Mutations in a minibinder designed against AmpE

The site on AmpE, a beta-lactamase regulator from Enterobacterales, posed a problem of mixed chemistry. Its helices presented bulky tryptophans, aliphatic side chains and small residues that left the backbone exposed, while an arginine lay beside a proline-containing loop. A binder had to cover a largely nonpolar surface and also accommodate its few polar groups.

Target sequence: MENRSDNVTESDDLPLRLLRQTLASWRFILLFIAPPMAWTLLTVAPGPARALIALWCGAAGFGCWRLWLDARYFALIDEQNNRRAGEALAEIWQREQLASLSLTQRQQGALRQLRRTMYATAALWLTWLAMLWLS

Starting binder sequence: SEEDFVYFGAIVGTTLVADFVVIEARRLGLSDDVIREAQAVAREAAATVVGAVLSPDASPESVVRTATETIRALLEYRDELRRRARRQ

Predicted complex (target, then binder):
């Protein structure tokens, strides 16, 4: 009896819960950022090459922060409170557009941020591997 | 955790400012000796912030303070390099 109710509730929430778990992958992205950054700090002379690696690390790290923040927001937001949550977020971030987004639009925005973060991480690794090849 | 983002940001931000100081020294046409000096300053700056992060007493407040002081010192050094370049 309880399992049937839990399954229905869990099934109704499943796409949102899967999104939250997907966004939680920011932790693994940070682990992927660490080796290039550490190697660069230990071996590369300060200058434009190190700055390039640091820029990609910064872009990916900012993306990880956004994924962490979005994951925590989606733990609070559902269809019933989406309008109220949007109004609060618009006030907090001073962005009127946040007040009018549907829950689906918020989810798509978070997935776009995930893709940007993954691209920055890929660019970091390609840059790092190029530096390793040329060194 | 939230602290990790502060620590990561402090290291990356200080590293970027330090590397831009070295880039500035090269843009100004300063001698190879001065560029090596700038690189030593830049290495020390990054190491100082990394050391603050790795300290057993590390906190977001102490790391931000150390990074802010380090960046201030880097910007003062950049201004000194600009003055040296005008005397060339």
């Amino acid at each position: 009896m309880e399992n049937r109710s839990d399954n229905v509730t869990e099934s109704d929430d499943l796409p949102l819960r899967l999104l939250r778990q997907t966004l939680a992958s920011w932790r693994f992205i940070l682990l992927f950022i660490a080796p290039p950054m550490a190697w660069t700090l230990l071996t590369v002379a300060p200058g434009p090459a190190r700055a390039l690696i640091a820029l990609w690390c910064g872009a990916a790290g900012f993306g990880c922060w956004r994924l962490w923040l979005d994951a925590r927001y989606f733990a609070l937001i559902d269809e019933q409170n989406n309008r109220r949550a949007g109004e609060a977020l618009a006030e907090i971030w001073q962005r009127e557009q946040l007040a009018s987004l549907s829950l689906t639009q918020r989810q798509q925005g978070a997935l776009r941020q995930l893709r940007r973060t993954m691209y920055a991480t890929a660019a970091l690794w390609l840059t790092w591997l190029a530096m390793l090849w040329l060194s | 955790s939230e602290e990790d983002f502060v620590y990561f940001g402090a290291i990356v931000g200080t590293t970027l400012v330090a590397d831009f100081v070295v880039i500035e020294a090269r843009r100004l046409g300063l001698s190879d000796d001065v560029i090596r000096e700038a690189q030593a300053v830049a290495r020390e700056a990054a190491a100082t912030v990394v050391g603050a992060v790795l300290s057993p007493d590390a906190s977001p407040e102490s790391v931000v303070r150390t990074a802010t002081e380090t960046i201030r010192a880097l910007l003062e050094y950049r201004d000194e390099l600009r003055r040296r370049a005008r005397r060339q």

In the 88-residue starting design, helix 1 ran along the target from Trp68 to the loop around Pro46, and helix 2 met that loop from the side. All structures and outcomes here were computed, and none was measured in an assay. Each mutant was made from, and compared with, the best design so far, called the template.

1. Alanine in place of Asp19, in binder helix 1, came out far behind in the prediction. The aspartate had formed a salt bridge with target Arg50, hydrogen-bonded to the backbone of Gly47 and Ala51, and rested against Pro46. A methyl group can supply none of those polar bonds, and the mutant could not be placed reliably on the target. The carboxylate therefore appeared to anchor the binder.

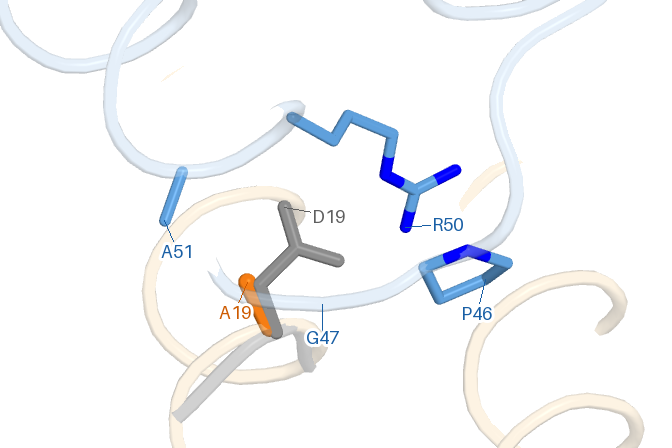
Alanine in place of Asp19, overlaid on the template's pose near target Pro46, Gly47, Arg50 and Ala51, with the old side chain gray, the new one orange and target residues blue. These views use one predicted model apiece and draw its polar contacts as dashes; the text follows the consensus of the predictions, so the two can differ.

2. Tyrosine in place of Phe5, methionine in place of Leu16 and glycine in place of Ala42 together fell far behind. In helix 1, Phe5 had lain among target Trp26, Cys64, Trp65 and Trp68, and Leu16 against Ala51, Ala54 and Leu55. Ala42, in helix 2, had touched target Pro46. No dependable binding arrangement emerged. An added hydroxyl, a more flexible side chain or a helix-weakening glycine could each have contributed.

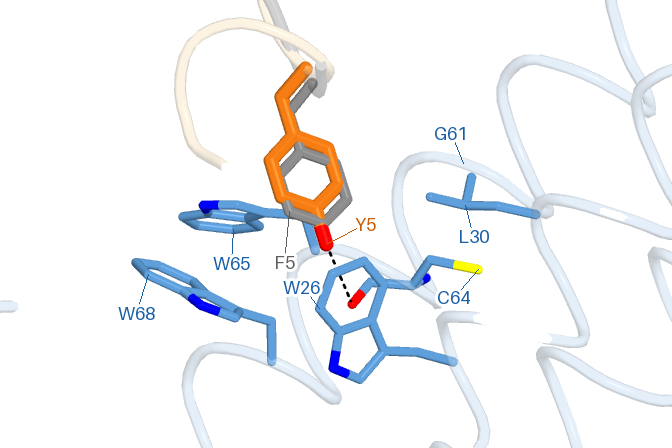
Tyrosine in place of Phe5, with target Trp26, Leu30, Gly61, Cys64, Trp65 and Trp68.

3. With aspartate in place of Ala46, in helix 2, the mutant came out ahead and became the template. The alanine had only grazed target Leu41 and Arg50, whereas the aspartate lay against Leu41 and formed a salt bridge with Arg50. Binder Thr15 shifted from target Arg50 to Ala54, and binder Asp19 from target Pro46 to Gly47. The gain probably came from giving the arginine a second polar partner.

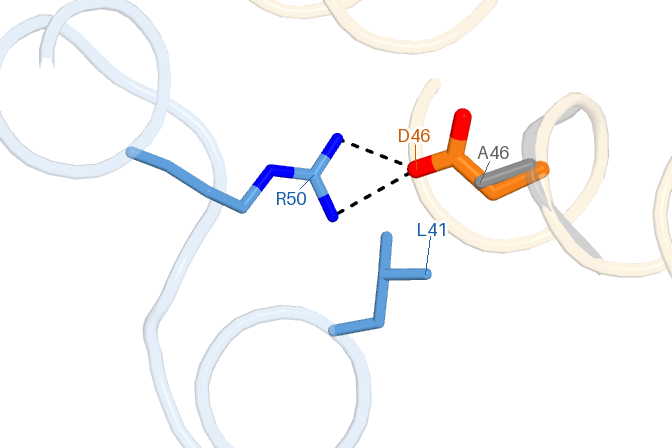
Aspartate in place of Ala46, with target Leu41 and Arg50.

4. The prediction put the combination of lysine in place of Glu2, tyrosine in place of Phe20 and glutamate in place of Arg43 behind the template. In helix 1, Lys2 still met target Trp68, while Tyr20 lost the phenylalanine's faint contact with target Ala51. In helix 2, Glu43 remained on target Pro46, but nearby Asp46 lost touch with target Leu41. Repulsion between the two acids was possible, although no single mutation could be blamed.

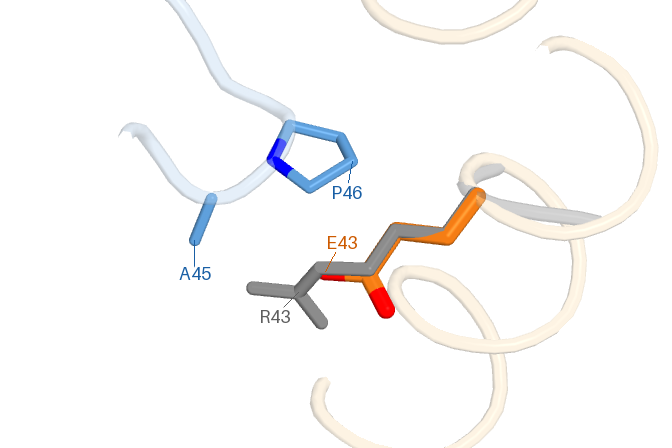
Glutamate in place of Arg43, with target Ala45 and Pro46.

5. A mutant carrying glutamine in place of Glu2, lysine in place of Phe8 and glutamate in place of Gln39 trailed by a wide margin. Gln2 stayed on target Trp68. Phe8, in helix 1, had covered target Ile33, Cys57 and Gly61, but the lysine reached only Leu30. In helix 2, Glu39 still touched target Pro46 but lost the backbone hydrogen bond, lacking glutamine's amide donor. Binder Val22 also left target Gly47. Both the uncovered patch and the missing bond were plausible costs.

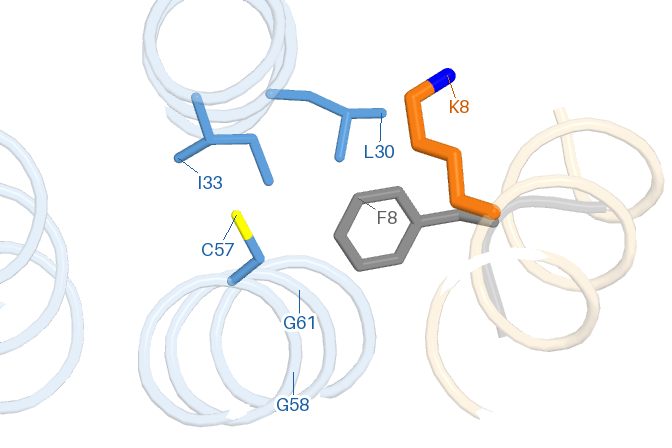
Lysine in place of Phe8, with target Leu30, Ile33, Cys57, Gly58 and Gly61.

6. Histidine in place of Phe8, methionine in place of Arg26 and threonine in place of Ala47 came out ahead, and all were carried forward. His8 kept the contacts with target Ile33, Cys57 and Gly61 and added a hydrogen bond to the Cys57 backbone. Met26, in helix 1, settled on target Pro48, which the arginine had only brushed. Position 47, in helix 2, had no lasting contact either way, and binder Phe5 gained target Leu30. The new bond and the nonpolar packing could both have helped.

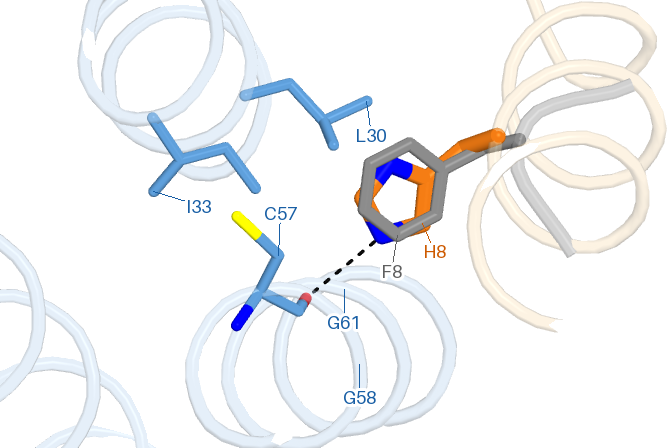
Histidine in place of Phe8, with target Leu30, Ile33, Cys57, Gly58 and Gly61.

7. Leucine in place of Asp4, near the start of helix 1, moved ahead in the prediction and joined the template. Both side chains made only marginal contact with target Leu30, and binder Glu2 lost a salt bridge with target Arg72. The contacts thus did not explain the gain, although an uncharged residue may have suited the nonpolar surroundings better.

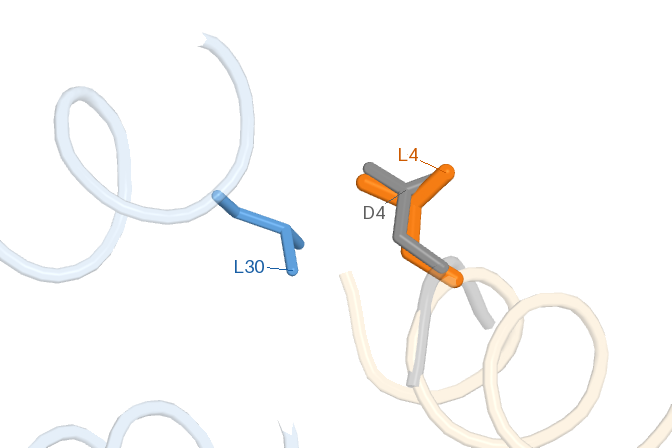
Leucine in place of Asp4, with target Leu30.

8. Combining isoleucine in place of Leu16, glutamate in place of Gln39 and lysine in place of Ala42 left the mutant far behind. Leu16 had fitted against target Ala51, Ala54 and Leu55, while Gln39 and Ala42 had met Pro46, the glutamine through a backbone hydrogen bond. The mutant's position on the target was uncertain. Isoleucine branches closer to the backbone, glutamate lacks the donor and lysine needs more room than alanine, but these effects could not be separated.

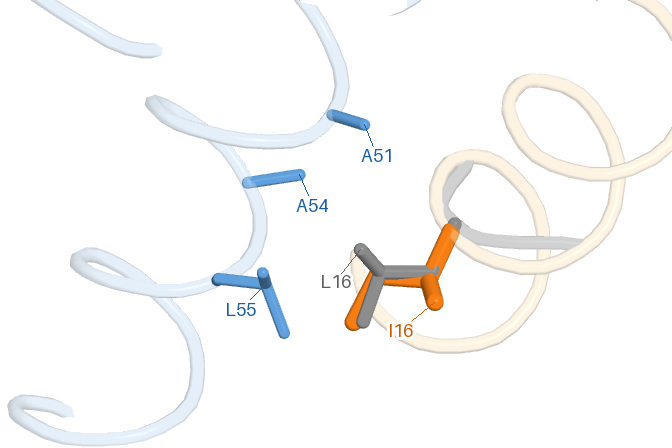
Isoleucine in place of Leu16, overlaid on the template's pose near target Ala51, Ala54 and Leu55.

9. Histidine in place of Arg43, in helix 2, came out level with the template, which was retained. The arginine had hydrogen-bonded to the backbone of target Val44 and lain on Pro46, but had also brought its positive charge close to Arg50. Histidine merely skimmed Pro46. Either the lost contacts mattered little or relief of the repulsion offset them.

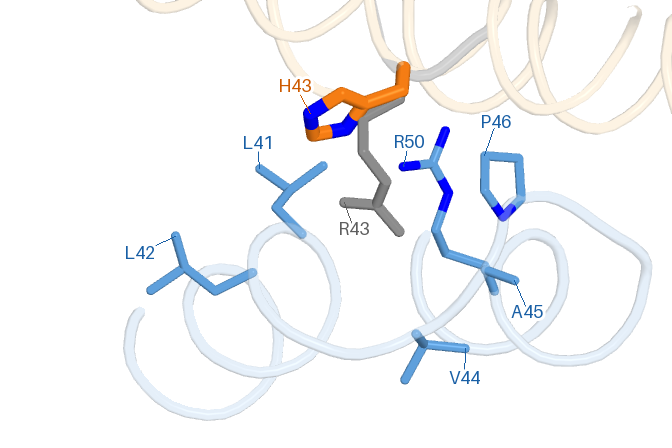
Histidine in place of Arg43, with target Leu41, Leu42, Val44, Ala45, Pro46 and Arg50.

10. Phenylalanine in place of His8, a return to the starting residue, came out far behind. It covered target Cys57 and Gly61 and reached Ile33, which the histidine no longer did, but it could not hydrogen-bond to the Cys57 backbone. Binder Thr15 and Asp19 also lost their packing against target Ala54 and Gly47, respectively. This single mutation isolated the value of His8 in this template and suggested that its polar bond outweighed extra nonpolar contact.

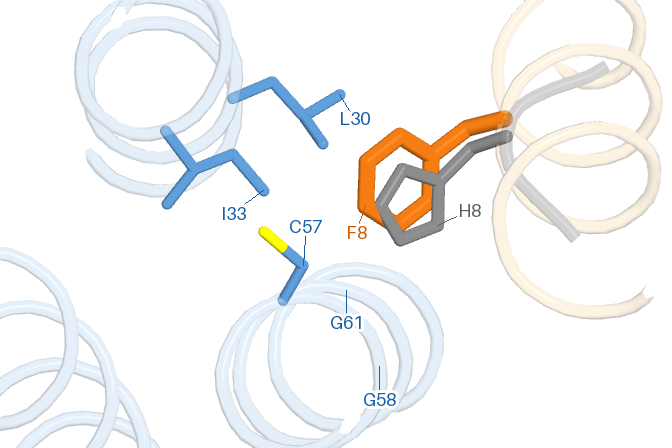
Phenylalanine in place of His8, with target Leu30, Ile33, Cys57, Gly58 and Gly61.

11. Tyrosine in place of Glu2, serine in place of Phe5 and leucine in place of Asp19 also finished far behind. Glu2 and Phe5 had met the target's tryptophan cluster, and Asp19 had bonded to target Arg50, Gly47 and Ala51. No trustworthy complex was obtained. Losing the carboxylate may have been enough, as in mutant 1, although serine also removed the ring from the cluster.

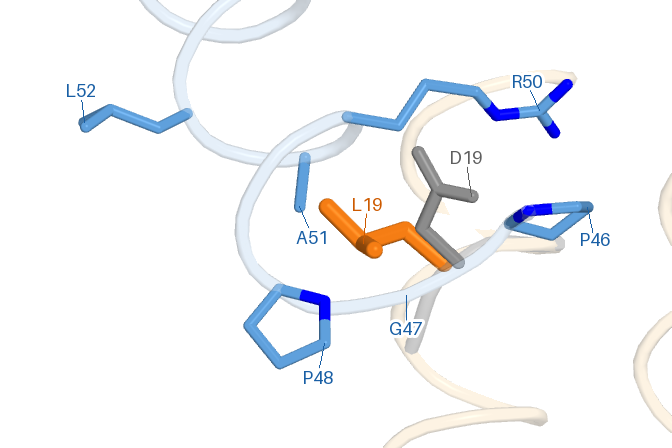
Leucine in place of Asp19, overlaid on the template's pose near target Pro46, Gly47, Pro48, Arg50, Ala51 and Leu52.

12. The prediction placed alanine in place of Val12, arginine in place of Met26 and isoleucine in place of Val50 far behind as a set. Val12, in helix 1, had lightly touched target Met37, Ala54, Cys57 and Gly58, and alanine no longer reached Cys57. Arg26 only skirted target Gly47 and Pro48, giving up methionine's packing on the proline. Binder position 50, in helix 2, remained marginally in contact with target Leu41. Reduced nonpolar coverage was a possible cause, but these modest changes did not fully explain so large a loss.

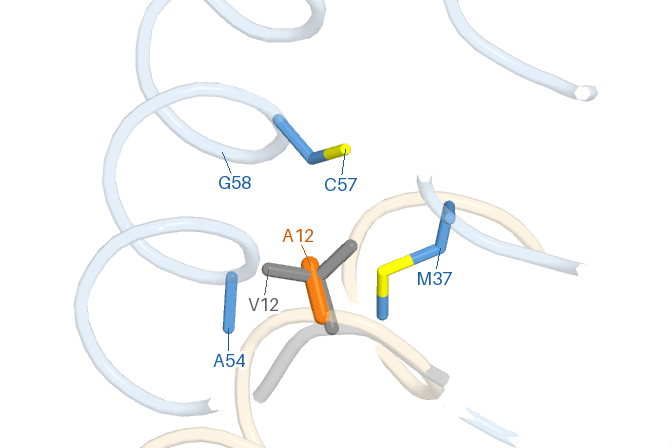
Alanine in place of Val12, with target Met37, Ala54, Cys57 and Gly58.

13. With aspartate in place of Glu2, tyrosine in place of Phe5 and phenylalanine in place of Leu16, the mutant came out behind. Asp2 and Phe16 kept their predecessors' contacts, but Tyr5 held only target Trp65 and Trp68, losing Trp26 and Cys64. Binder His8 gained target Ile33, and target Ala54 passed from binder Thr15 to Val12. The hydroxyl may have fitted poorly among the tryptophans, though tyrosine was never tested alone.

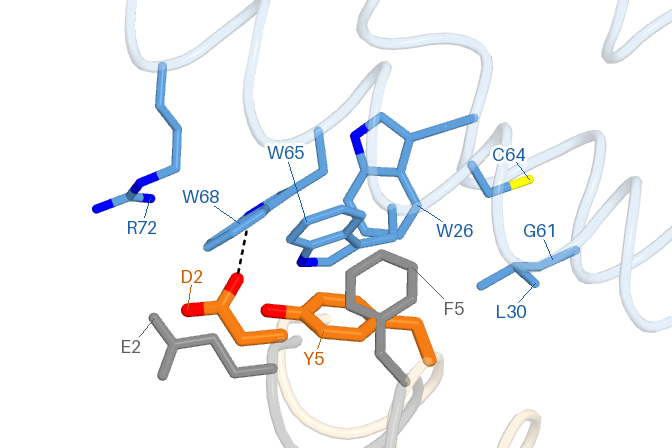
Tyrosine in place of Phe5 and aspartate in place of Glu2, with target Trp26, Leu30, Gly61, Cys64, Trp65, Trp68 and Arg72.

14. Serine in place of Asp46 came out about even, and the template stood. A hydrogen bond to target Arg50 replaced the salt bridge, and the contact with target Leu41 disappeared. Binder Thr15 moved from target Ala54 to Arg50, and the backbone of binder Ala42 gained a hydrogen bond to that arginine. Neutral partners could apparently stand in for the charge.

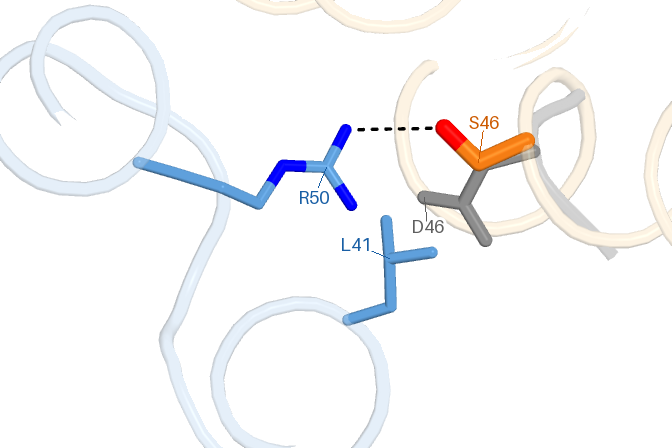
Serine in place of Asp46, with target Leu41 and Arg50.

15. Lysine in place of Arg43 made no appreciable difference in the prediction and was not adopted. It hydrogen-bonded to the backbone of target Leu41 instead of Val44 and left Pro46, while its charge stayed near Arg50. Together with mutant 9, this suggested that no particular contact at this position was essential.

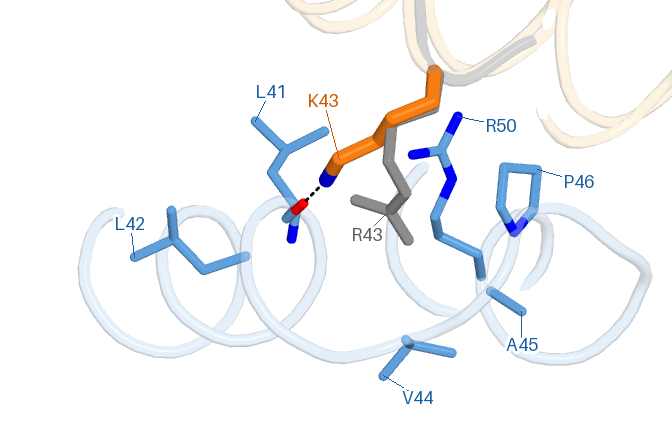
Lysine in place of Arg43, with target Leu41, Leu42, Val44, Ala45, Pro46 and Arg50.

16. Asparagine in place of Asp46 ended on a par with the template, so aspartate stayed. The amide gave up the packing on target Leu41 and exchanged the salt bridge for a hydrogen bond to Arg50. As with serine, a polar partner for the arginine seemed sufficient.

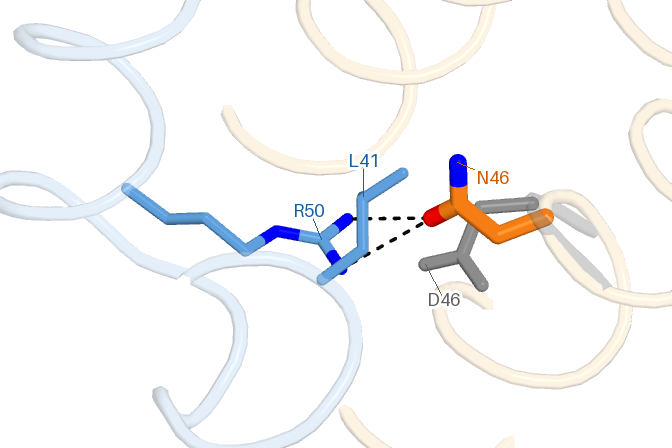
Asparagine in place of Asp46, with target Leu41 and Arg50.

The best design overall was mutant 7, which carried Leu4, His8, Met26, Asp46 and Thr47. It came out far ahead of the starting design, and its interface was predicted with confidence.

Final binder sequence: SEELFVYHGAIVGTTLVADFVVIEAMRLGLSDDVIREAQAVAREADTTVVGAVLSPDASPESVVRTATETIRALLEYRDELRRRARRQ

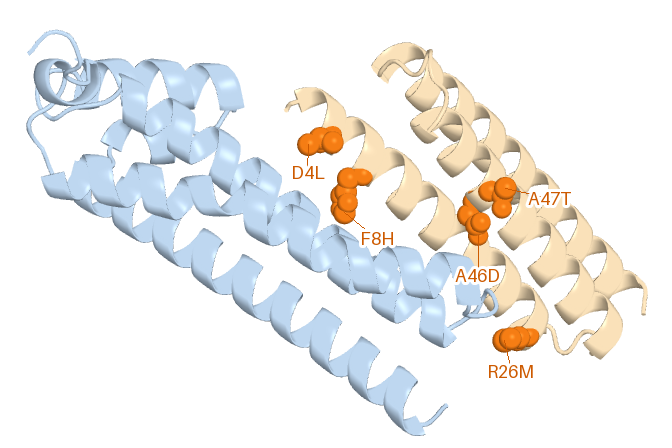
The final complex, with the target pale blue, the binder pale orange and side chains that differ from the start shown as orange spheres.

The predictions favored a nonpolar binder face with precisely placed polar groups. The clearest preferences were for aspartate at binder position 19, engaging target Arg50 and the neighboring backbone, and histidine at position 8, bonding to the backbone of target Cys57. Position 46 favored a polar partner for target Arg50, with aspartate, serine and asparagine serving about equally. Leucine was preferred to aspartate at position 4, and position 43 accepted arginine, lysine or histidine.

Support for the remaining interface came only from contacts and combined mutations. It pointed to binder Phe5 in the target's tryptophan cluster, Leu16 against target Ala51, Ala54 and Leu55, Met26 on target Pro48, and the Gln39 amide and small Ala42 beside target Pro46. The predictions argued most directly against removing the carboxylate at position 19 or the hydrogen bond at position 8. More tentatively, they disfavored tyrosine or serine at position 5, lysine at position 8 and glutamate at position 39.